Scientist: The target is an RNA-binding protein from the Terrabacteria group, possibly a single domain of it: MINFKLETEYIELNKLLKVTQICSSGGIANHLITDKLVRVDGEIETRKRCKIRSGQRVTYKNKSILVE

The starting antibody Fv, numbered sequentially along its heavy (H:) and light (L:) chains, is: VH: QVQLVQSGAEVKKPGASVKVSCKASGYTSDNVHDHWVRQAPGQGLEWMGTIGQLTGYKNYAQKFQGRVSMTRDTSTSTVYMELSSLRYEDTAVYYCARGEVTYRYGPNAGALSRLDYWGQGTLVTVSS VL: QSVLTQPASVSGSPGQSITISCTGTSSDVGYSNFVSWYQQHPGKAPKLMIYEVSKRPSGVSSRFSGSKSGNTASLTISGLQAEDEADYYCFSPGVNGKYVFGGGTKLTVL

Predicted complex (target, then binder):
Amino acid sequence: MINFKLETEYIELNKLLKVTQICSSGGIANHLITDKLVRVDGEIETRKRCKIRSGQRVTYKNKSILVE
Amino acid sequence: QVQLVQSGAEVKKPGASVKVSCKASGYTSDNVHDHWVRQAPGQGLEWMGTIGQLTGYKNYAQKFQGRVSMTRDTSTSTVYMELSSLRYEDTAVYYCARGEVTYRYGPNAGALSRLDYWGQGTLVTVSS
Amino acid sequence: QSVLTQPASVSGSPGQSITISCTGTSSDVGYSNFVSWYQQHPGKAPKLMIYEVSKRPSGVSSRFSGSKSGNTASLTISGLQAEDEADYYCFSPGVNGKYVFGGGTKLTVL
């Protein structure tokens, strides 16, 4: 579980993966998303700039982010 | 469970250096900060600095800038703290402590941690 | 480097509640909701009791609670027991990414 605190209305999915160190760059994050490797609330998400809000859960392989 | 095991007690002369090790074992996440905290006899806790696991992040208390160096050996899961130019007032128990990182996003973005797990402490005595 | 202000000592009788204060500035305690509290028995390493102002780790009694108002954080121990006799320290990040402890409070259980 990755601990993440959102102090804005949303964060874009690709930026979330970068900020939490799952990815070293936005380009890598974009590839993971478009390759159908990332789930938002259990569902595959392919939109690189999907808006993620408090209460949502993002997963990639064995890593999970509960956005608070 | 996470265990932090530190190297044994040291006796040093003024002007020397000391290097204390802290080995982590048990299940731990990748995204941690390791802190060094000291406690002089009869005194309170004093934060010395933090080193990160993933990014090579380092931040030292102003008081120790120029005298402290924190490093990590990932192959042995060991963190080191070296304190140079030792003085009598550096006599203390030195603790390593580990905490999971919490990421914040917004006006005050950053990575913060707390002290979840503690080593047993290492007594460093500076005497002539 | 600054030190967060705690009372040097506090005492109470078994079953009572006590509160330990931790006062800093807008650049540390007032900067974030990331204050934590540590209990230290003589000769032992500190133990995390409260994190993020008011959260308890697994295994920490619900008799321990925390709060914050402005630049002052508080640790409250209800139902005081003999084993609560220890030193207590608050700990906070600051705006410059550096951390600071409080001076420590010795709790005596009468």

Colleague: All structures and outcomes here come from computational predictions, not measurements.

Scientist: Does H:p.His33Leu + H:p.Gly52Asn gain or lose affinity compared with the starting design?

Colleague: It gains predicted affinity and becomes the working design. Neither original residue holds a steady target contact. Now H:Asn52 in CDR-H2 hydrogen-bonds to target Gln21, while H:Leu33 in CDR-H1 grazes it. H:Thr55 adds a hydrogen bond to that glutamine's backbone and a contact with target Lys63, and H:Leu54 meets target Ile2. In exchange, H:Thr102 loses target Asn3 and Lys5, and H:Tyr103 loses its backbone bond to Asn3. Pairing two amides plausibly helps, though neither replacement is tested alone.

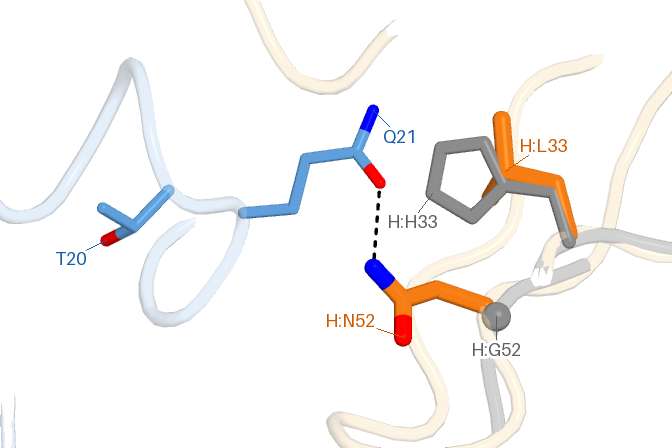
H:p.Gly52Asn + H:p.His33Leu near target Thr20 and Gln21, with the old binder laid onto the new pose, old side chains gray, new ones orange and target residues blue. In every panel, a dashed line is a polar contact in that particular model; the text follows the consensus of the predictions, so the two can differ.

Scientist: Tell me if H:p.Tyr57Leu + H:p.Tyr103Asp + H:p.Tyr105Trp compromises binding.

Colleague: Yes, severely, by prediction, and no reliable pose emerges. In the working design, H:Tyr57 in CDR-H2 rests on target Gln21 and Ser24. In CDR-H3, H:Tyr103 covers target Ile2, Phe4 and Thr20, and H:Tyr105 covers target Phe4, Leu6, Ile11 and Val19. Their backbones also hydrogen-bond to the target's, at Lys5 for both and Glu7 for H:Tyr105. Aspartate probably suits such a greasy surface poorly, but the blame cannot be divided.

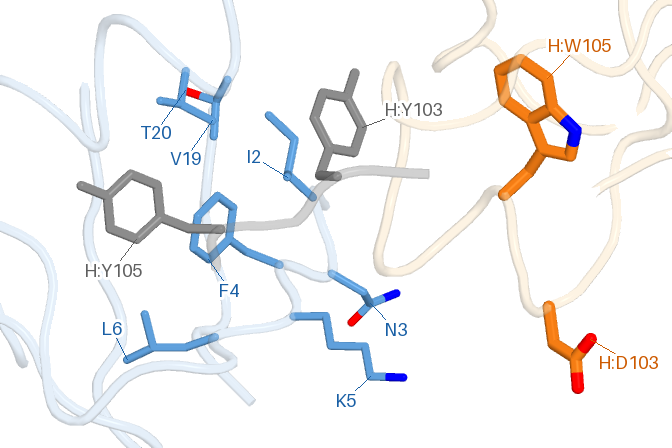
H:p.Tyr105Trp + H:p.Tyr103Asp laid onto the earlier pose, beside target Ile2, Phe4, Lys5 and Leu6.

Scientist: Does H:p.Thr55Tyr + H:p.Arg104Val + H:p.Gly110Met weaken or strengthen binding?

Colleague: It greatly weakens predicted binding, leaving no trustworthy placement. H:Thr55 otherwise bonds to target Gln21, H:Arg104 lies against the similarly charged target Lys5, and H:Gly110 in CDR-H3 skims target Val19. Tyrosine and methionine may crowd sites that hold small residues, while valine cannot offer a charge to the nearby target Glu7.

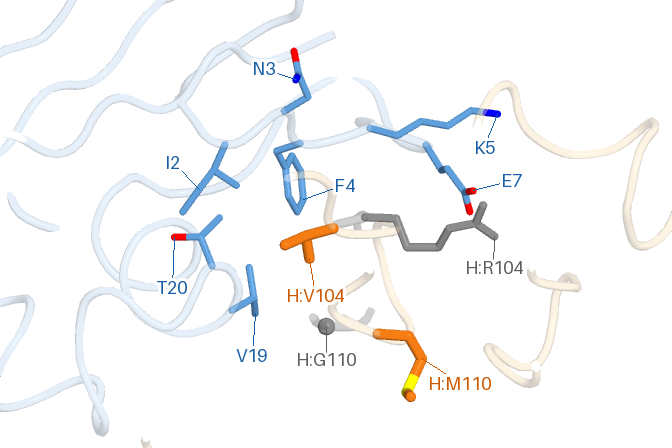
H:p.Arg104Val + H:p.Gly110Met with target Lys5, Glu7 and Val19.

Scientist: What does H:p.Tyr103Val + H:p.Tyr105Glu + H:p.Gly110Trp do to the strength of the complex?

Colleague: It weakens the modelled complex drastically, and the pose becomes uncertain. Both rings flanking target Phe4 disappear, one for a short branched side chain and one for an acid, while a bulky indole replaces the glycine beside target Val19. Any of these could spoil the fit.

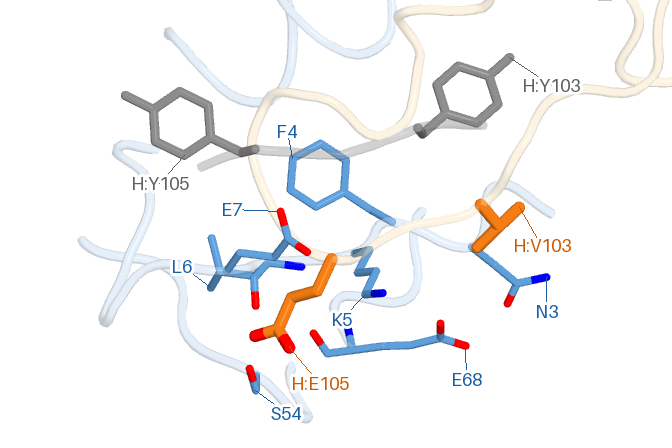
H:p.Tyr105Glu + H:p.Tyr103Val laid onto the earlier pose, beside target Phe4, Lys5, Leu6 and Glu7.

Scientist: After H:p.Leu54Met + H:p.Tyr103Val + H:p.Tyr105Phe, how well does the antibody bind?

Colleague: Probably far less well, with no dependable pose predicted. Methionine keeps H:54 hydrophobic where leucine meets target Ile2, and phenylalanine keeps a ring at H:105. Valine at H:103 is the sharpest change and may be too short to span target Ile2, Phe4 and Thr20, though that is an inference.

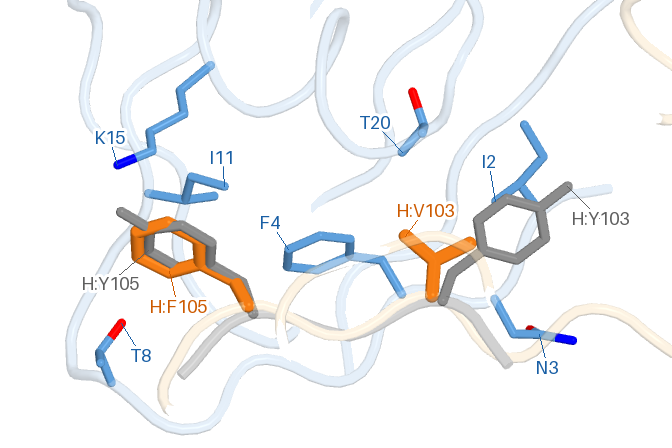
H:p.Tyr105Phe + H:p.Tyr103Val with target Ile2, Phe4, Ile11, Lys15 and Thr20.

Scientist: Does H:p.Leu33Asn + H:p.Asn52Ala gain or lose affinity?

Colleague: It loses a great deal of predicted affinity, and the antibody cannot be placed with confidence. Alanine cannot reproduce the side-chain hydrogen bond from H:Asn52 to target Gln21. An amide at H:33, where leucine only brushes that glutamine, apparently does not compensate and may do harm of its own.

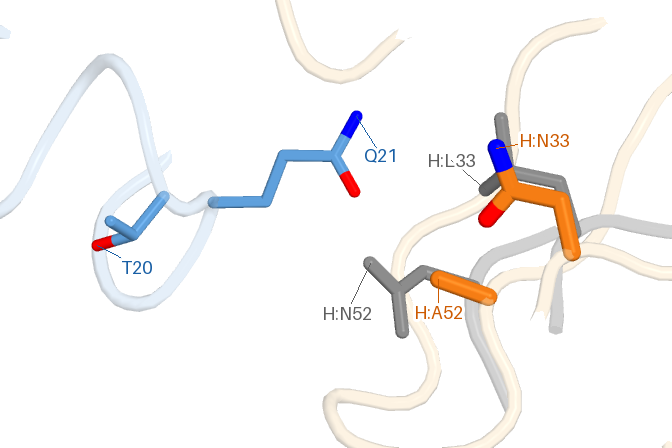
H:p.Asn52Ala + H:p.Leu33Asn near target Thr20 and Gln21.

Scientist: Tell me if H:p.Arg104Lys compromises binding.

Colleague: It doesn't; it strengthens predicted binding and joins the working design. Arginine here presses against target Lys5, bringing like charges together. Lysine keeps the packing without that close repulsion and forms a salt bridge with target Glu7, while H:Thr102 regains Lys5. Arginine makes the same bridge in the starting design, so the advantage probably lies in how lysine positions its charge in this pose.

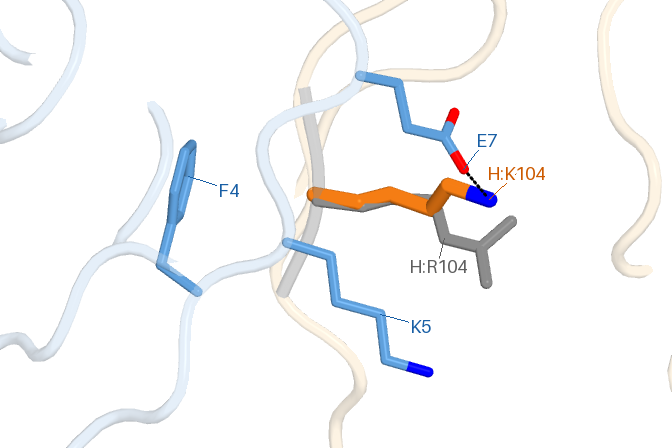
H:p.Arg104Lys with target Phe4, Lys5 and Glu7.

Scientist: Does H:p.Leu54Phe + H:p.Ala111Leu weaken or strengthen binding?

Colleague: It weakens it considerably in the prediction. H:Phe54 retains target Ile2 and reaches target Lys63, which H:Thr55 then loses. H:Leu111 in CDR-H3 sits against target Gln21, just as alanine does. The extra bulk may strain the fit, but these modest contact changes do not explain so large a drop.

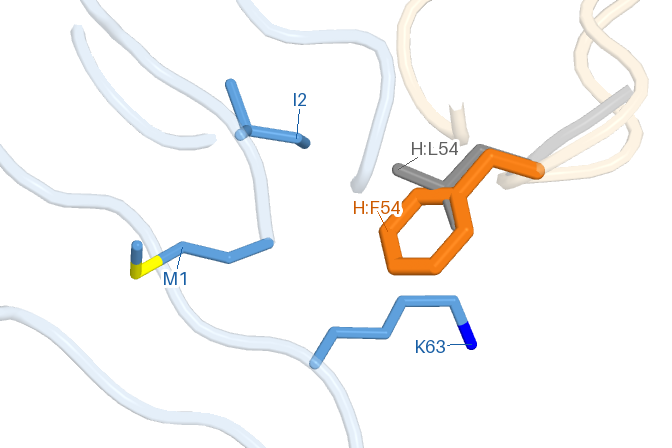
H:p.Leu54Phe with target Met1, Ile2 and Lys63.

Scientist: What does H:p.Asn52Ser + H:p.Ala111Arg do to the strength of the complex?

Colleague: It weakens the predicted complex sharply, and the pose moves. H:Ser52 loses the hydrogen bond to target Gln21, perhaps being too short, and H:Arg111 only grazes the glutamine that alanine rests on. H:Thr55 lets go of it too, and H:Leu54 slides onto it from target Ile2. H:Thr102 and H:Tyr103 recover target Asn3, which evidently does not make up the loss.

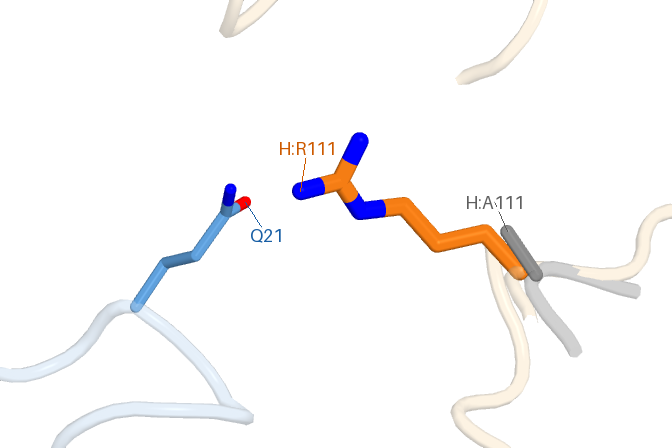
H:p.Ala111Arg beside target Gln21, with the old binder laid onto the new pose.

Scientist: After H:p.Tyr105His + H:p.Ala109Ser + H:p.Leu112Phe, how well does the antibody bind?

Colleague: Probably better, according to the prediction, so all three enter the working design. H:His105 keeps tyrosine's current contacts with target Phe4, Leu6, Ile11 and Lys15, preserves the backbone bonds to Lys5 and Glu7, and adds target Thr8. Its smaller, polar ring may suit this mixed surface. H:109 and H:112 make no lasting target contact before or after, but could shape CDR-H3, so histidine cannot take sole credit.

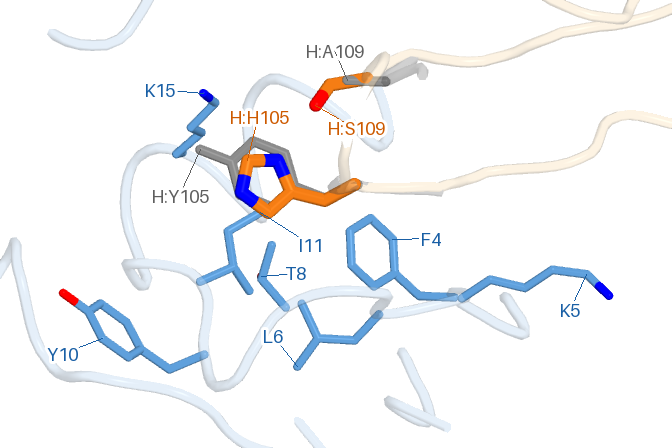
H:p.Tyr105His + H:p.Ala109Ser with target Phe4, Leu6, Thr8, Ile11 and Lys15.

Scientist: Does H:p.Thr55Ala + H:p.Tyr57Ser + H:p.Tyr103Phe gain or lose affinity?

Colleague: It loses much of its predicted affinity. H:Ala55 gives up threonine's hold on target Gln21, Ile22 and Lys63, and H:Ser57 gives up Gln21 and Ser24. The pose changes, detaching H:Asn52 and H:Leu54 from their partners too. H:Phe103 retains tyrosine's contacts and adds target Gln21 and a backbone bond to Asn3, so the release of CDR-H2 looks the likelier cause.

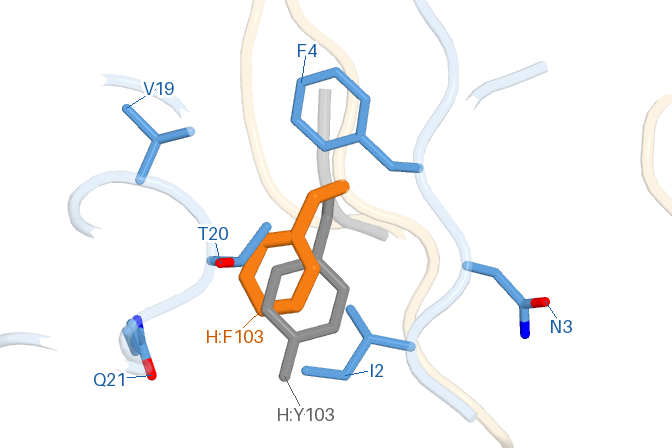
H:p.Tyr103Phe with target Ile2, Asn3, Phe4, Thr20 and Gln21.

Scientist: Tell me if H:p.Lys104Ala compromises binding.

Colleague: Yes, predicted binding is badly compromised. The salt bridge to target Glu7 and the packing against Lys5 give way to faint contacts with target Phe4, Lys5 and Val19. H:Ser109 settles against Val19 without rescuing it. This lone replacement suggests that H:104 needs length, positive charge or both.

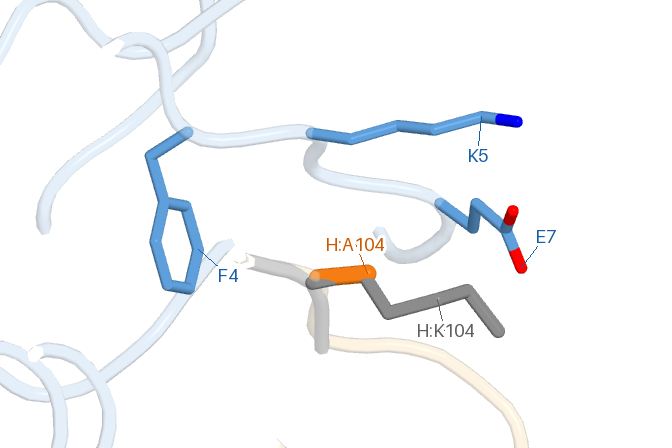
H:p.Lys104Ala with target Phe4, Lys5 and Glu7.

Scientist: Does H:p.Asn52His + H:p.Tyr103Lys weaken or strengthen binding?

Colleague: It weakens predicted binding greatly, with no convincing pose. Histidine may not match asparagine's hydrogen-bond geometry at target Gln21, and lysine puts a charge where a ring covers target Ile2, Phe4 and Thr20. Both parts of the interface are disturbed at once.

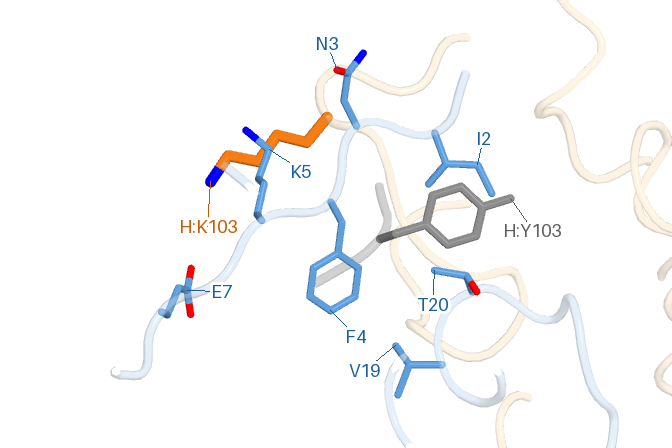
H:p.Tyr103Lys laid onto the earlier pose, beside target Ile2, Phe4, Lys5 and Thr20.

Scientist: What does H:p.Gly110Thr do to the strength of the complex?

Colleague: It weakens the computed complex markedly. Threonine skims target Val19 just as glycine does, and H:Lys104 even adds packing on target Glu7, so the contacts offer no explanation. The loop may need a backbone shape that glycine adopts easily, which would also fit the methionine and tryptophan designs.

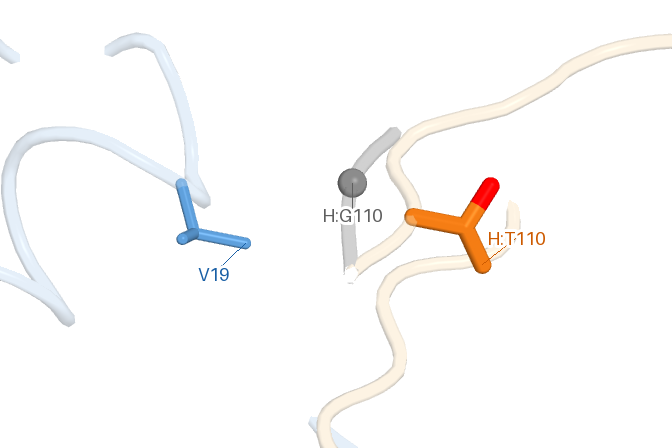
H:p.Gly110Thr beside target Val19.

Scientist: After H:p.Tyr57Ser + H:p.Gly110Asp + H:p.Ala111Phe, how well does the antibody bind?

Colleague: Probably far less well, by prediction. None of the new residues keeps a stable contact, whereas their predecessors touch target Gln21, Ser24 and, lightly, Val19. The antibody shifts, H:Asn52 and H:Thr55 lose their hydrogen bonds to Gln21, and H:Leu54 leaves target Ile2. Once more, CDR-H3 gains contacts with target Asn3 as CDR-H2 loses its grip.

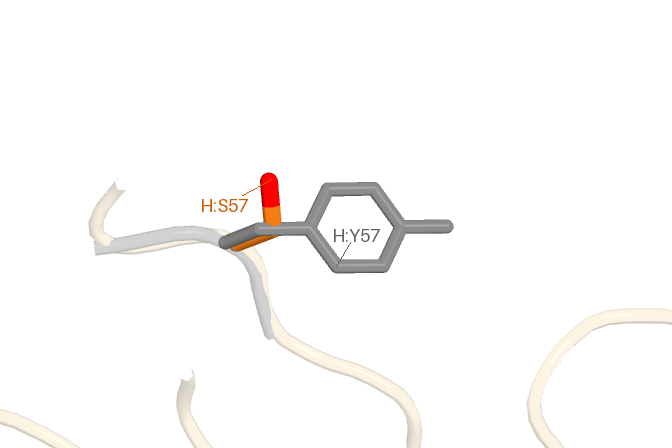
H:p.Tyr57Ser with the old binder laid onto the new pose and no target residue near enough to draw.

Scientist: Does H:p.Leu54Ala + H:p.Gly106Arg gain or lose affinity?

Colleague: It loses predicted affinity heavily. H:Ala54 hardly reaches target Ile2, where leucine makes a hydrophobic contact. H:Arg106 in CDR-H3 only brushes target Glu7 and Thr8, like glycine, and forms no salt bridge. H:Thr55 also loses target Ile22 and Lys63, and H:Thr102 loses Lys5. Reduced packing is a plausible cause, though removing the glycine may matter too.

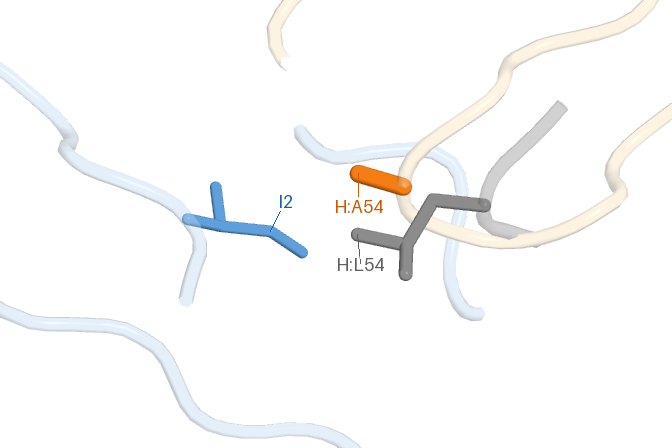
H:p.Leu54Ala beside target Ile2.

Scientist: Tell me if H:p.Tyr57Leu + H:p.Pro107Val compromises binding.

Colleague: Yes, predicted binding falls, though less steeply than in the previous design. H:Leu57 still lies against target Gln21 and Ser24, and H:Val107 in CDR-H3 grazes target Glu7 as proline does. The contacts do not account for the decline; tyrosine's broad face or proline's rigidity may be missed.

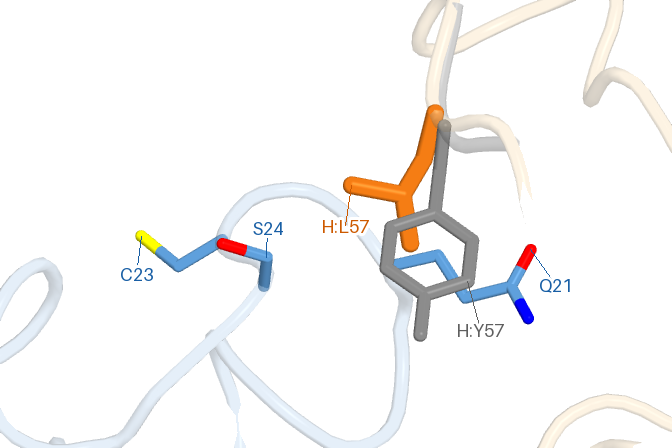
H:p.Tyr57Leu with target Gln21, Cys23 and Ser24.

Scientist: Which design is best overall?

Colleague: The one carrying H:p.His33Leu + H:p.Gly52Asn + H:p.Arg104Lys + H:p.Tyr105His + H:p.Ala109Ser + H:p.Leu112Phe. It is predicted to bind far better than the start, with a confidently modelled interface. Its sequence is: VH: QVQLVQSGAEVKKPGASVKVSCKASGYTSDNVLDHWVRQAPGQGLEWMGTINQLTGYKNYAQKFQGRVSMTRDTSTSTVYMELSSLRYEDTAVYYCARGEVTYKHGPNSGAFSRLDYWGQGTLVTVSS VL: QSVLTQPASVSGSPGQSITISCTGTSSDVGYSNFVSWYQQHPGKAPKLMIYEVSKRPSGVSSRFSGSKSGNTASLTISGLQAEDEADYYCFSPGVNGKYVFGGGTKLTVL

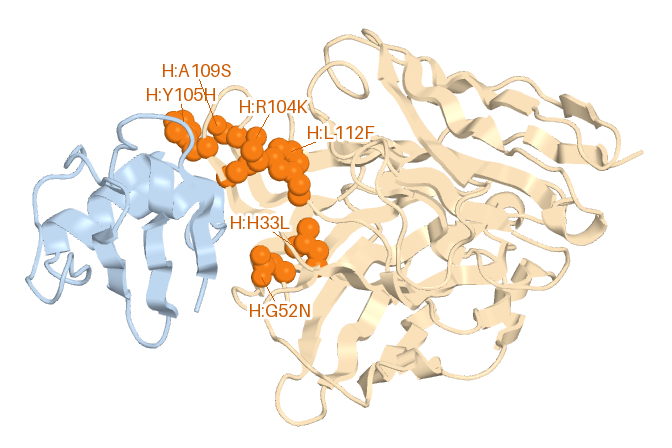
The whole final complex, with the target pale blue, the binder pale orange and side chains that differ from the start as orange spheres.

Scientist: So what does this target want from a binder?

Colleague: The predictions favor two grips, both from the heavy chain. In one, CDR-H3 pairs its backbone with target Lys5 and Glu7, along a strand and the following loop. It presents an aromatic ring at H:103 to target Ile2, Phe4 and Thr20, lysine at H:104 to Glu7, and a ring at H:105, histidine in the best design, to Phe4, Leu6 and Ile11.

The other surrounds target Gln21, with hydrogen bonds from H:Asn52 and H:Thr55 and packing from H:Tyr57 and the small H:Ala111, while H:Leu54 covers target Ile2.

The predictions argue against shortening H:104 to alanine or replacing H:Gly110, each costly by itself. Less certainly, since those replacements come in combinations, they disfavor a charged or short side chain at H:103, added bulk at H:111, and poses that trade the hydrogen bonds at target Gln21 for contacts with Asn3.